# Mutating a minibinder against an anti-sigma factor antagonist

The target is an anti-sigma factor antagonist from an Omnitrophica bacterium.

Target sequence: MWKKFELDTTSIKAGETPIQKVRISGYLDSSTFPQLQEHLNNLMKQGNLHYLLDLEDLDYISSAGLGVLMGILREVREKDGDLKIVNMSEKIERVFYLLGFSRLMKVYASEEEALESFQNPEKSEEEQPEDRF

Starting binder: NYEDRLKFLSEEQREKILKAIEEFAEKKAEEKGLDEEDKELIREFMADFAENYARKKEKNGFDVDDVVETAAEAFKNPGSFIEMFLELINQ

Modelled complex:
Amino acid sequence: MWKKFELDTTSIKAGETPIQKVRISGYLDSSTFPQLQEHLNNLMKQGNLHYLLDLEDLDYISSAGLGVLMGILREVREKDGDLKIVNMSEKIERVFYLLGFSRLMKVYASEEEALESFQNPEKSEEEQPEDRF
Amino acid sequence: NYEDRLKFLSEEQREKILKAIEEFAEKKAEEKGLDEEDKELIREFMADFAENYARKKEKNGFDVDDVVETAAEAFKNPGSFIEMFLELINQ
């Protein structure tokens, strides 16, 4: 029995920068990604520019789910915001790198590292994959 | 089962895609020492991508045989797979 798909949102800050932290639980695939997209679209309509996606409780992400995440990242960056990912499971992250997705987006090892990158854009730029969005 | 994702394709089309996915997974297993669980994750991810790619291209009027050939070629290496993935999400 797999975990129920859930989204939990908490407003946090990195220094003075407001961040919307969204924990995604369960499976992110074609049956669930519309809920995520609607949720993030609503947060963007509220004027939020910075997002932290916490994947600790995410059991699976399909190619369609990953595509939605990358599309949202592109949209947020077009508005001068950013979206960062933390706590991807070791299993999913391993396949992520083997398929070459590490060149498209950086996955942070901890929330602390992700929050630090929001506060220090110069350091974040040195460590970011090449921007192809 | 990841193979069920491709049942909308003809048997010949499905066999071509599955062969390409399996060859990718086995090559990576040899290079990186992947276990069967890791290979299965790769198979599931790539089959899901192939389904989404083929269905979207078919909806847009492309010839499915040509789409299958393109996907099978792209699956031969990570670089071409990534380019195809980016093409799909940028549409």

Every structure and binding effect here is inferred by computation, and none has been observed experimentally.

## I42D and D48T

Q: Binder Ile42 packs on target Val95, while Asp48 hydrogen-bonds to target Ser63 and the backbone of Ser63 and Ala64. Is the I42D/D48T mutant predicted to bind more tightly or more loosely than the starting design, our first incumbent?

A: Much more loosely, and it cannot be placed reliably on the target. Burying a charge and removing a hydrogen-bonding carboxylate could each be costly.

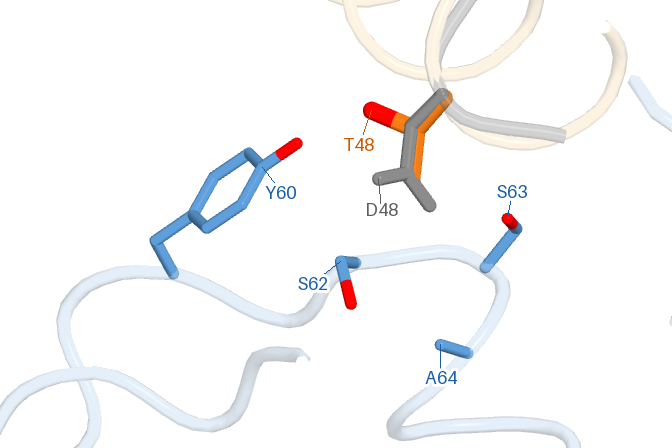
D48T near target Ser62, Ser63 and Ala64, with the mutant overlaid on the earlier pose (old side chain gray, new orange, target residues blue). Dashes in these pictures mark polar contacts in a single prediction; the text goes by what most predictions agree on, which may be fewer bonds.

## F24M and P78D

Q: Binder Phe24 rests on target Leu99, and Pro78 grazes Leu98 and Leu99. Is F24M/P78D expected to outperform the incumbent at binding?

A: No, it underperforms. Met24 makes no lasting contact, and Asp78 only brushes target Leu98, Gly100 and Arg103. Poorer coverage of Leu99 may be responsible.

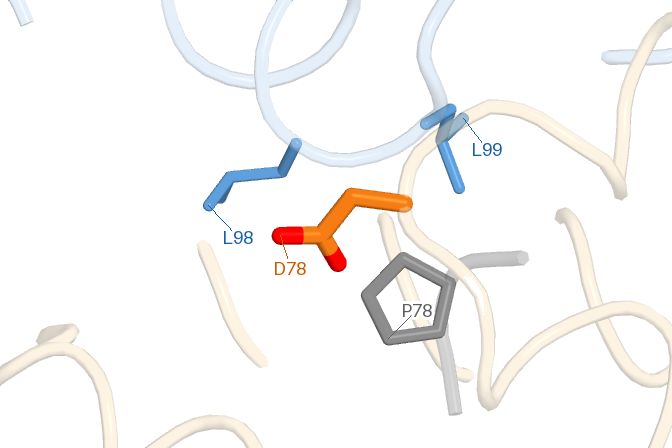
P78D beside target Leu98 and Leu99.

## K28V and E37W

Q: Binder Lys28 skims target Leu98, and Glu37 forms a salt bridge with target Lys91. Assume K28V and E37W are introduced. Is binding predicted to drop?

A: No, it stays about level. Val28 still skims Leu98, Trp37 lies against target Arg94, and binder Arg5 gains a hydrogen bond to target Tyr60. The bridge appears dispensable, or the new contacts offset its loss.

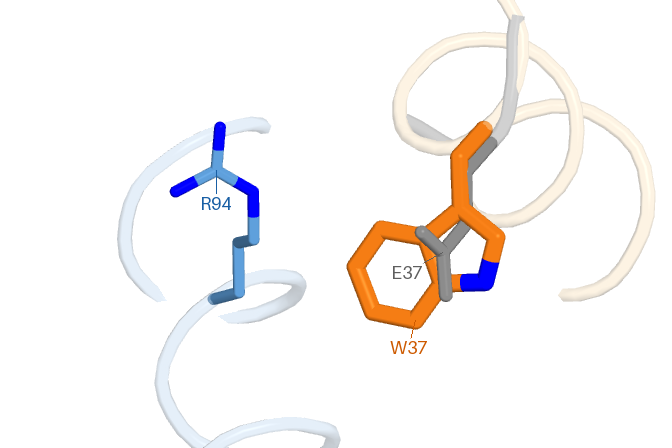
E37W and target Arg94, with the old binder overlaid on the new pose.

## E37V and F45E

Q: Binder Glu37 pairs with target Lys91, while Phe45 sits among target Ser62, Ser63, Leu66, Leu99 and Phe101. What is the predicted net effect of E37V and F45E?

A: A large loss in binding, with no dependable pose. Position 37 has already tolerated a change, so suspicion falls on Glu45, which brings charge to a largely hydrophobic pocket.

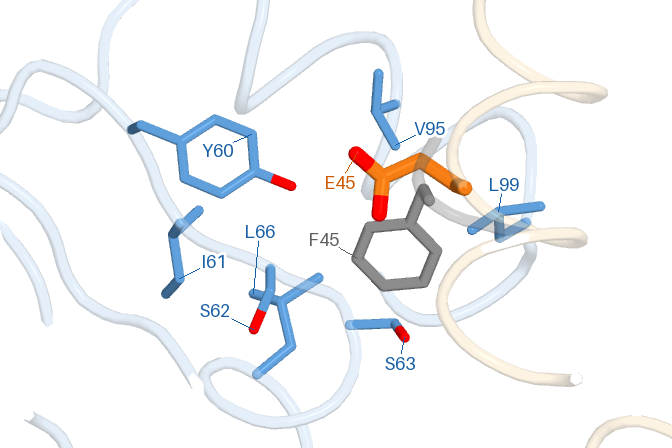
F45E among target Ser62, Ser63, Leu66 and Leu99.

## F81Y and I82L

Q: Binder Phe81 and Ile82 both touch target Leu99 and Phe101, and Ile82 also reaches Gly100 and Leu104. Does F81Y/I82L make a tighter or looser predicted binder than the incumbent?

A: Looser. Tyr81 keeps both partners, but Leu82 retains only Phe101 and Leu104. Either the thinner packing or a hydroxyl in nonpolar surroundings could explain it.

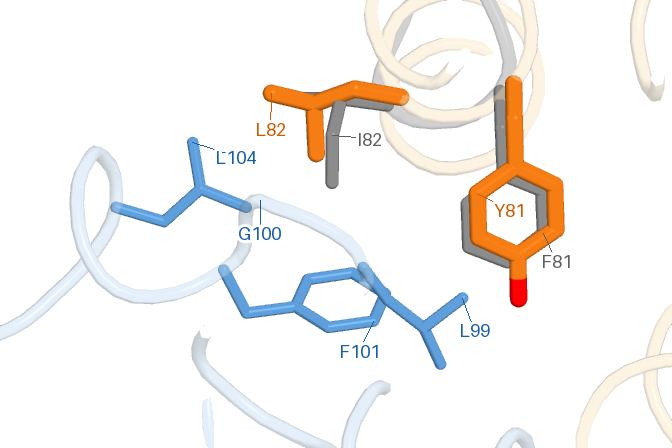
F81Y and I82L against target Leu99, Gly100, Phe101 and Leu104.

## K32A and E37R

Q: Binder Lys32 leans on target Leu98, and Glu37 bridges to target Lys91. Does K32A/E37R outperform the incumbent in predicted binding?

A: No, they perform alike. Neither new residue holds a contact, though binder Leu86 picks up target Phe133. Both original side chains seem to contribute little here.

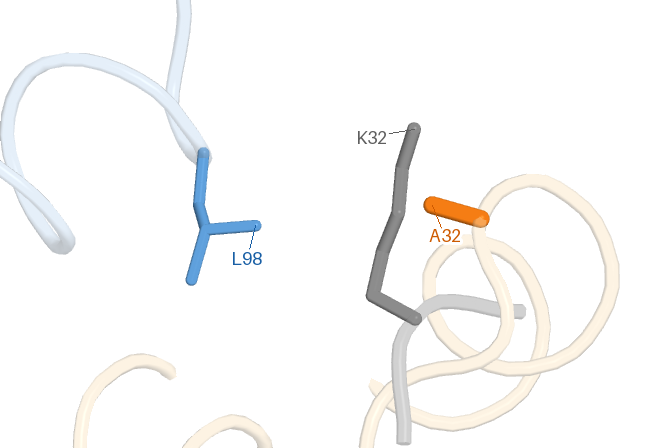
K32A beside target Leu98.

## L34M and E37D

Q: Binder Leu34, in a loop, packs on target Leu98, while Glu37 pairs with target Lys91. With L34M and E37D, is binding expected to fall?

A: No, it holds roughly steady. Met34 preserves the nonpolar contact, while the shorter Asp37 hardly reaches Lys91. Again, that salt bridge looks optional.

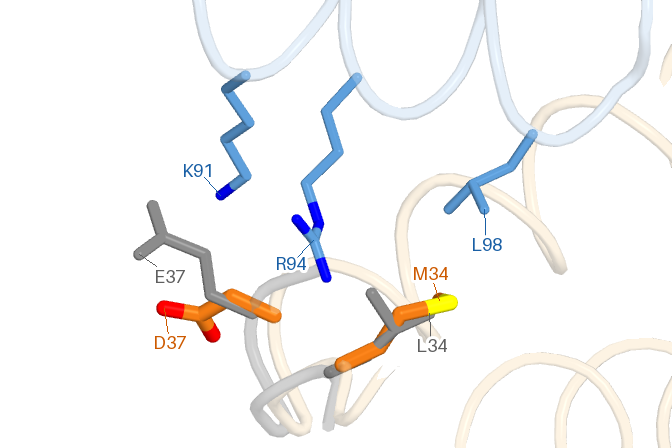
L34M and E37D near target Lys91, Arg94 and Leu98.

## D38E and I82L

Q: Binder Asp38 forms a salt bridge with target Arg94, and Ile82 covers target Leu99, Gly100, Phe101 and Leu104. What net effect do D38E and I82L have on modelled binding?

A: A large gain, making this mutant the incumbent. Glu38 keeps the bridge and packs on target Lys91 and Val95, while Leu82 trades Leu99 for Arg103. Binder Asp35 now pairs with Lys91 and Pro78 meets Leu99, although Phe85 leaves target Met70.

Glutamate's extra methylene may let it pack and pair charges at once. I82L previously appeared in a weaker mutant, which hints that D38E matters, but neither is tested alone.

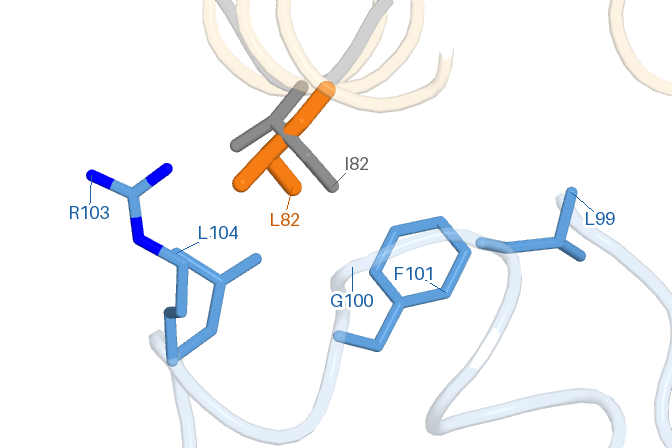
I82L among target Gly100, Phe101, Arg103 and Leu104.

## K28I and E30K

Q: Binder Lys28 only grazes target Leu98, and Glu30 has no stable target partner. Is K28I/E30K predicted to be tighter or looser than the incumbent?

A: Neither; the two are about even. Ile28 and Lys30 remain as peripheral as their predecessors, which may be why. Binder Leu34 loses target Arg94 and Leu98, and Met46 loses Leu99, at no evident cost.

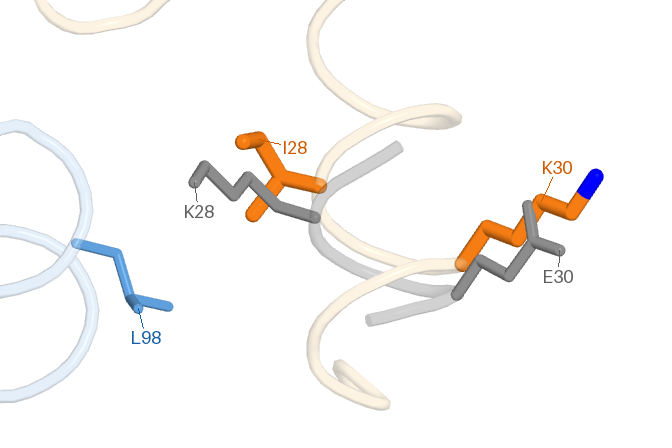
K28I and E30K, shown with target Leu98.

## F45D and F49H

Q: Binder Phe45 occupies the pocket by target Leu66, Leu99 and Phe101. Phe49 packs on target Ser63 and hydrogen-bonds to it through its own backbone. Is F45D/F49H expected to bind better than the incumbent?

A: No, far worse, and no trustworthy complex emerges. A carboxylate at 45 again looks unsuitable, though His49 may share the blame.

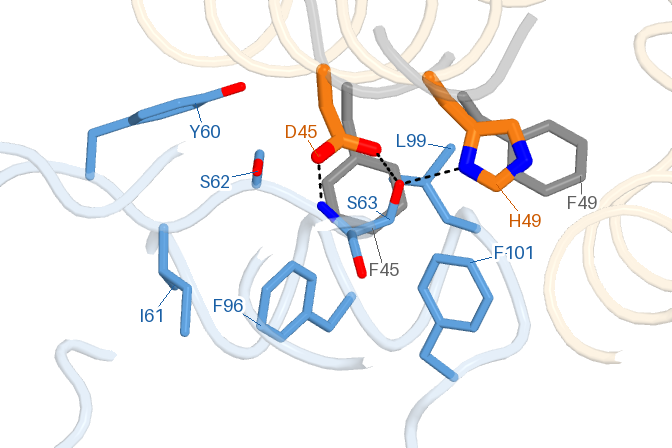
F45D and F49H near target Ser63, Leu99 and Phe101.

## L34A and F62K

Q: Binder Leu34 now touches target Arg94 and Leu98, while binder Phe62 lies in a loop without lasting target contact. Suppose we make L34A and F62K. Is binding predicted to drop?

A: No, it rises, and this mutant becomes the incumbent. Ala34 keeps Leu98, and Lys62 stays off the target. Binder Lys28 now packs on Leu98 and hydrogen-bonds to its backbone, and Lys32 reaches target Tyr97. Meanwhile, binder Asp35 loses its bridge to target Lys91, and Glu37 and Glu38 stop packing on it.

A smaller residue at 34 may let the neighboring helix settle closer, but an indirect contribution from F62K remains possible.

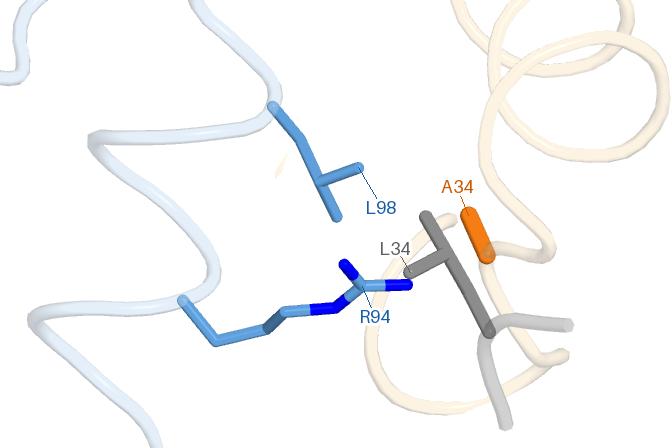
L34A beside target Arg94 and Leu98.

## N1S and I89V

Q: Binder Asn1 has no persistent target contact, and Ile89 lies on target Gly67 and Met70. What is the computed net effect of N1S and I89V?

A: Essentially none. Ser1 remains uninvolved, and Val89 keeps Gly67 but loses Met70. This edge of the interface apparently tolerates one less methyl group.

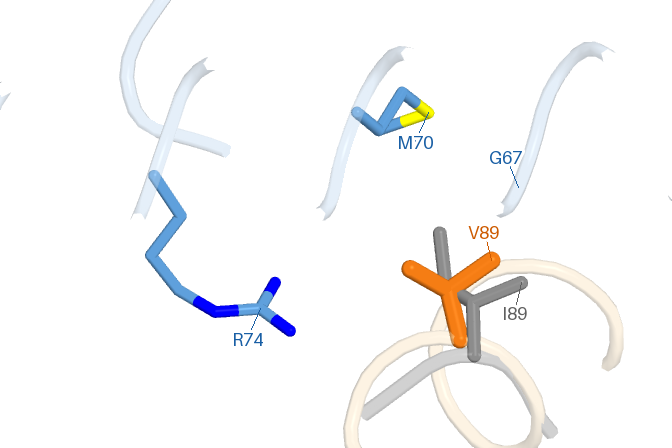
I89V near target Gly67, Met70 and Arg74.

## L41K and F45I

Q: Binder Leu41 packs on target Lys91 and Val95, and Phe45's pocket now includes target Phe96. Should L41K/F45I be a tighter or looser binder, by prediction?

A: Much looser. Lys41 keeps only Val95, and Ile45 loses target Ser62, Phe96 and Phe101. Binder Asp48 also loses its bond to the target Ala64 backbone. Isoleucine probably underfills the pocket, and Lys41 may be repelled by Lys91.

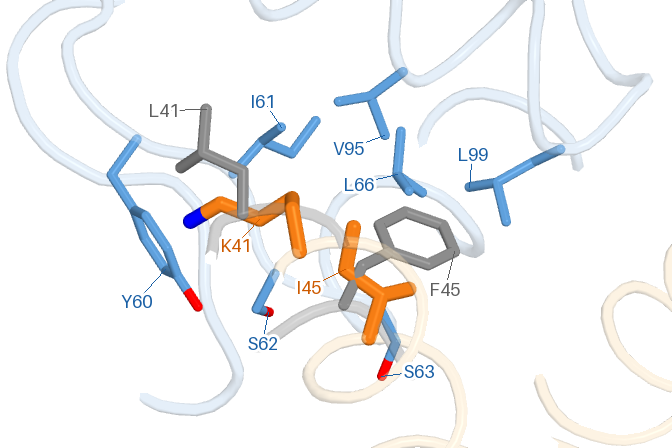
L41K and F45I near target Ser63, Leu66, Val95 and Leu99.

## E44N and D48F

Q: Binder Glu44 rests on target Tyr60, while Asp48 packs on target Ser62 and hydrogen-bonds to Ser63 and Ala64. Does E44N/D48F outperform the incumbent in the models?

A: No, it falls far short. Asn44 merely brushes Ser63, and Phe48 packs on Ser63 and Ala64 without hydrogen bonds. Aspartate is well suited to accepting bonds from exposed backbone amides at the start of a helix, a role a phenyl ring cannot fill. That is the likely loss, though E44N may add to it.

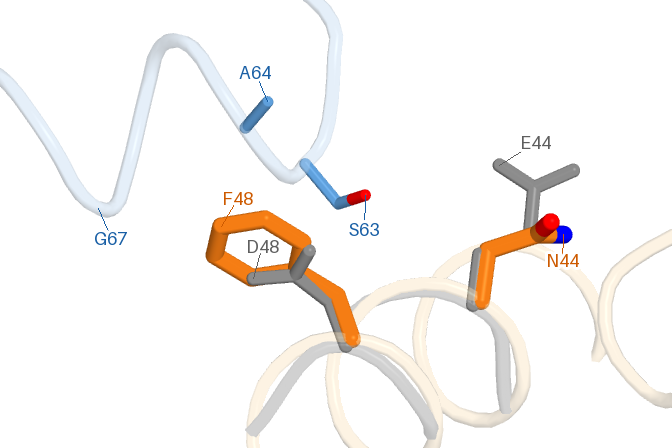
E44N and D48F by target Ser63, Ala64 and Gly67, with the old binder overlaid on the new pose.

## G33W and E38D

Q: Binder Gly33 grazes target Arg94, while Glu38 bridges to Arg94 and packs on it and Leu98. If G33W and E38D go in, is binding predicted to drop?

A: Yes, sharply. Trp33 finds no stable partner and Asp38 keeps the same contacts, so the contacts do not explain it. The loop may need glycine's flexibility, or position 38 may need glutamate's reach.

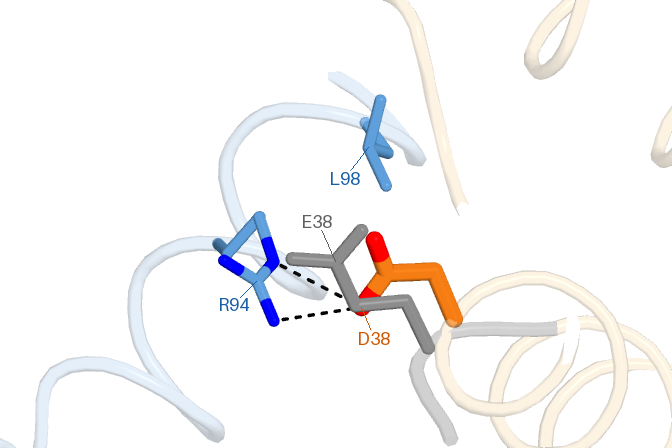
E38D beside target Arg94 and Leu98.

## F45Y and F85L

Q: Binder Phe45 fills its pocket, and Phe85 spans target Ser63, Leu66, Met70, Phe101 and Leu104. What net effect is predicted for F45Y and F85L?

A: A large loss in binding. Tyr45 hydrogen-bonds to the target Ile61 backbone and gains Val95, but leaves Ser63, Leu66, Phe96 and Phe101. Leu85 touches only target Leu66, Gly67 and Phe101. The hydroxyl may pull the ring out of place, while leucine covers less surface.

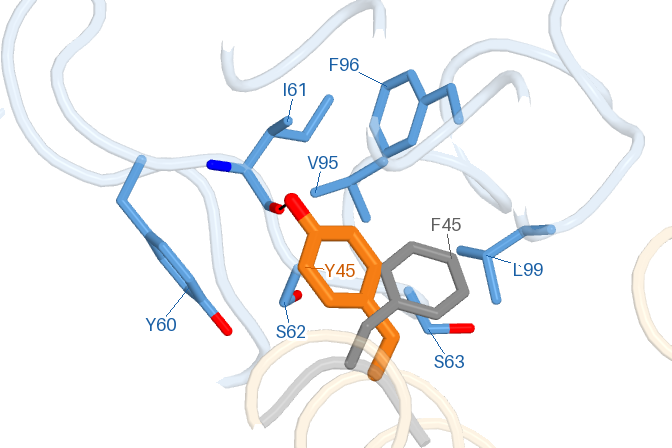
F45Y near target Ile61, Ser62, Val95 and Leu99.

## F45V and F81Y

Q: Binder Phe45 reaches from target Ser62 to Phe101, and Phe81 also packs on Phe101. Is F45V/F81Y modelled as tighter or looser than the incumbent?

A: Far looser. Val45 touches only target Leu99. Tyr81 moves from Phe101 to Leu99, hydrogen-bonding to its backbone, and binder Ile42 loses Leu99. The new bond probably cannot compensate for a mostly vacated pocket.

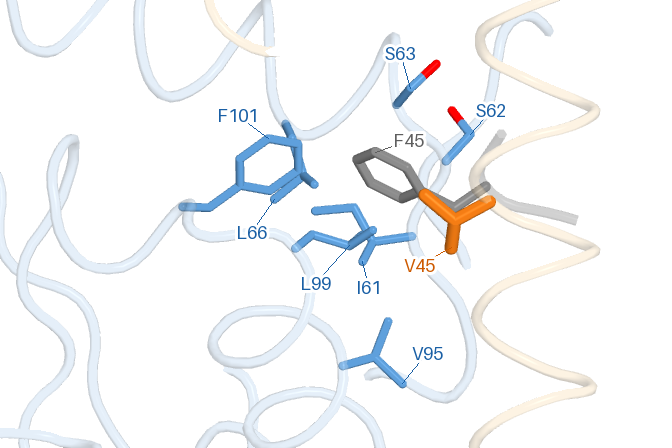
F45V among target Ser63, Leu66, Leu99 and Phe101.

## The overall best design

The best design carries L34A, D38E, F62K and I82L. It is predicted to bind far better than the start, with a confidently modelled interface.

Final binder: NYEDRLKFLSEEQREKILKAIEEFAEKKAEEKGADEEEKELIREFMADFAENYARKKEKNGKDVDDVVETAAEAFKNPGSFLEMFLELINQ

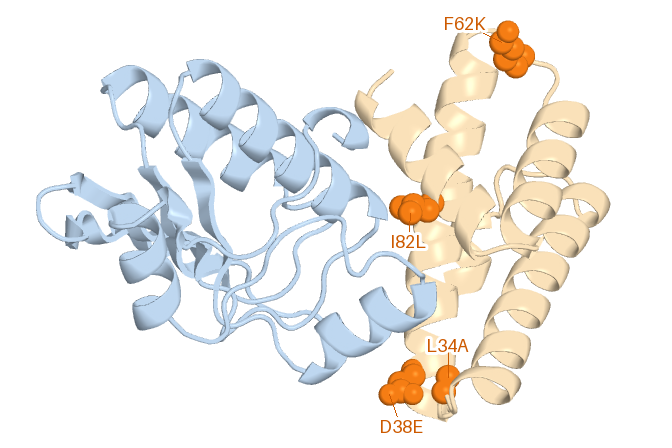
The final complex, with the target pale blue, the binder pale orange and the mutated side chains as orange spheres.

## What this target wants

The predictions favor a hydrophobic center, with binder Phe45 against target Leu66, Phe96, Leu99 and Phe101. Every mutant replacing Phe45 fares far worse, whether the substitute is acidic, aliphatic or tyrosine, although each carries a second mutation. Binder Leu41, Ile42, Phe81, Leu82 and Phe85 extend this nonpolar surface from target Val95 to Met70 and Leu104, and Phe24 covers Leu99.

Beside that center, the models favor binder Asp48 for hydrogen bonds to target Ser63 and Ala64, and Glu38 for pairing with target Arg94. A small residue at binder position 34 appears to suit the area around target Leu98. Binder positions 1, 28, 30, 32, 37 and 89 accept the substitutions tried.

The predictions argue against charges at binder positions 41, 42 and 45, tyrosine at 81, a smaller side chain at 85, removing the carboxylate at 48 and, more tentatively, bulk at Gly33.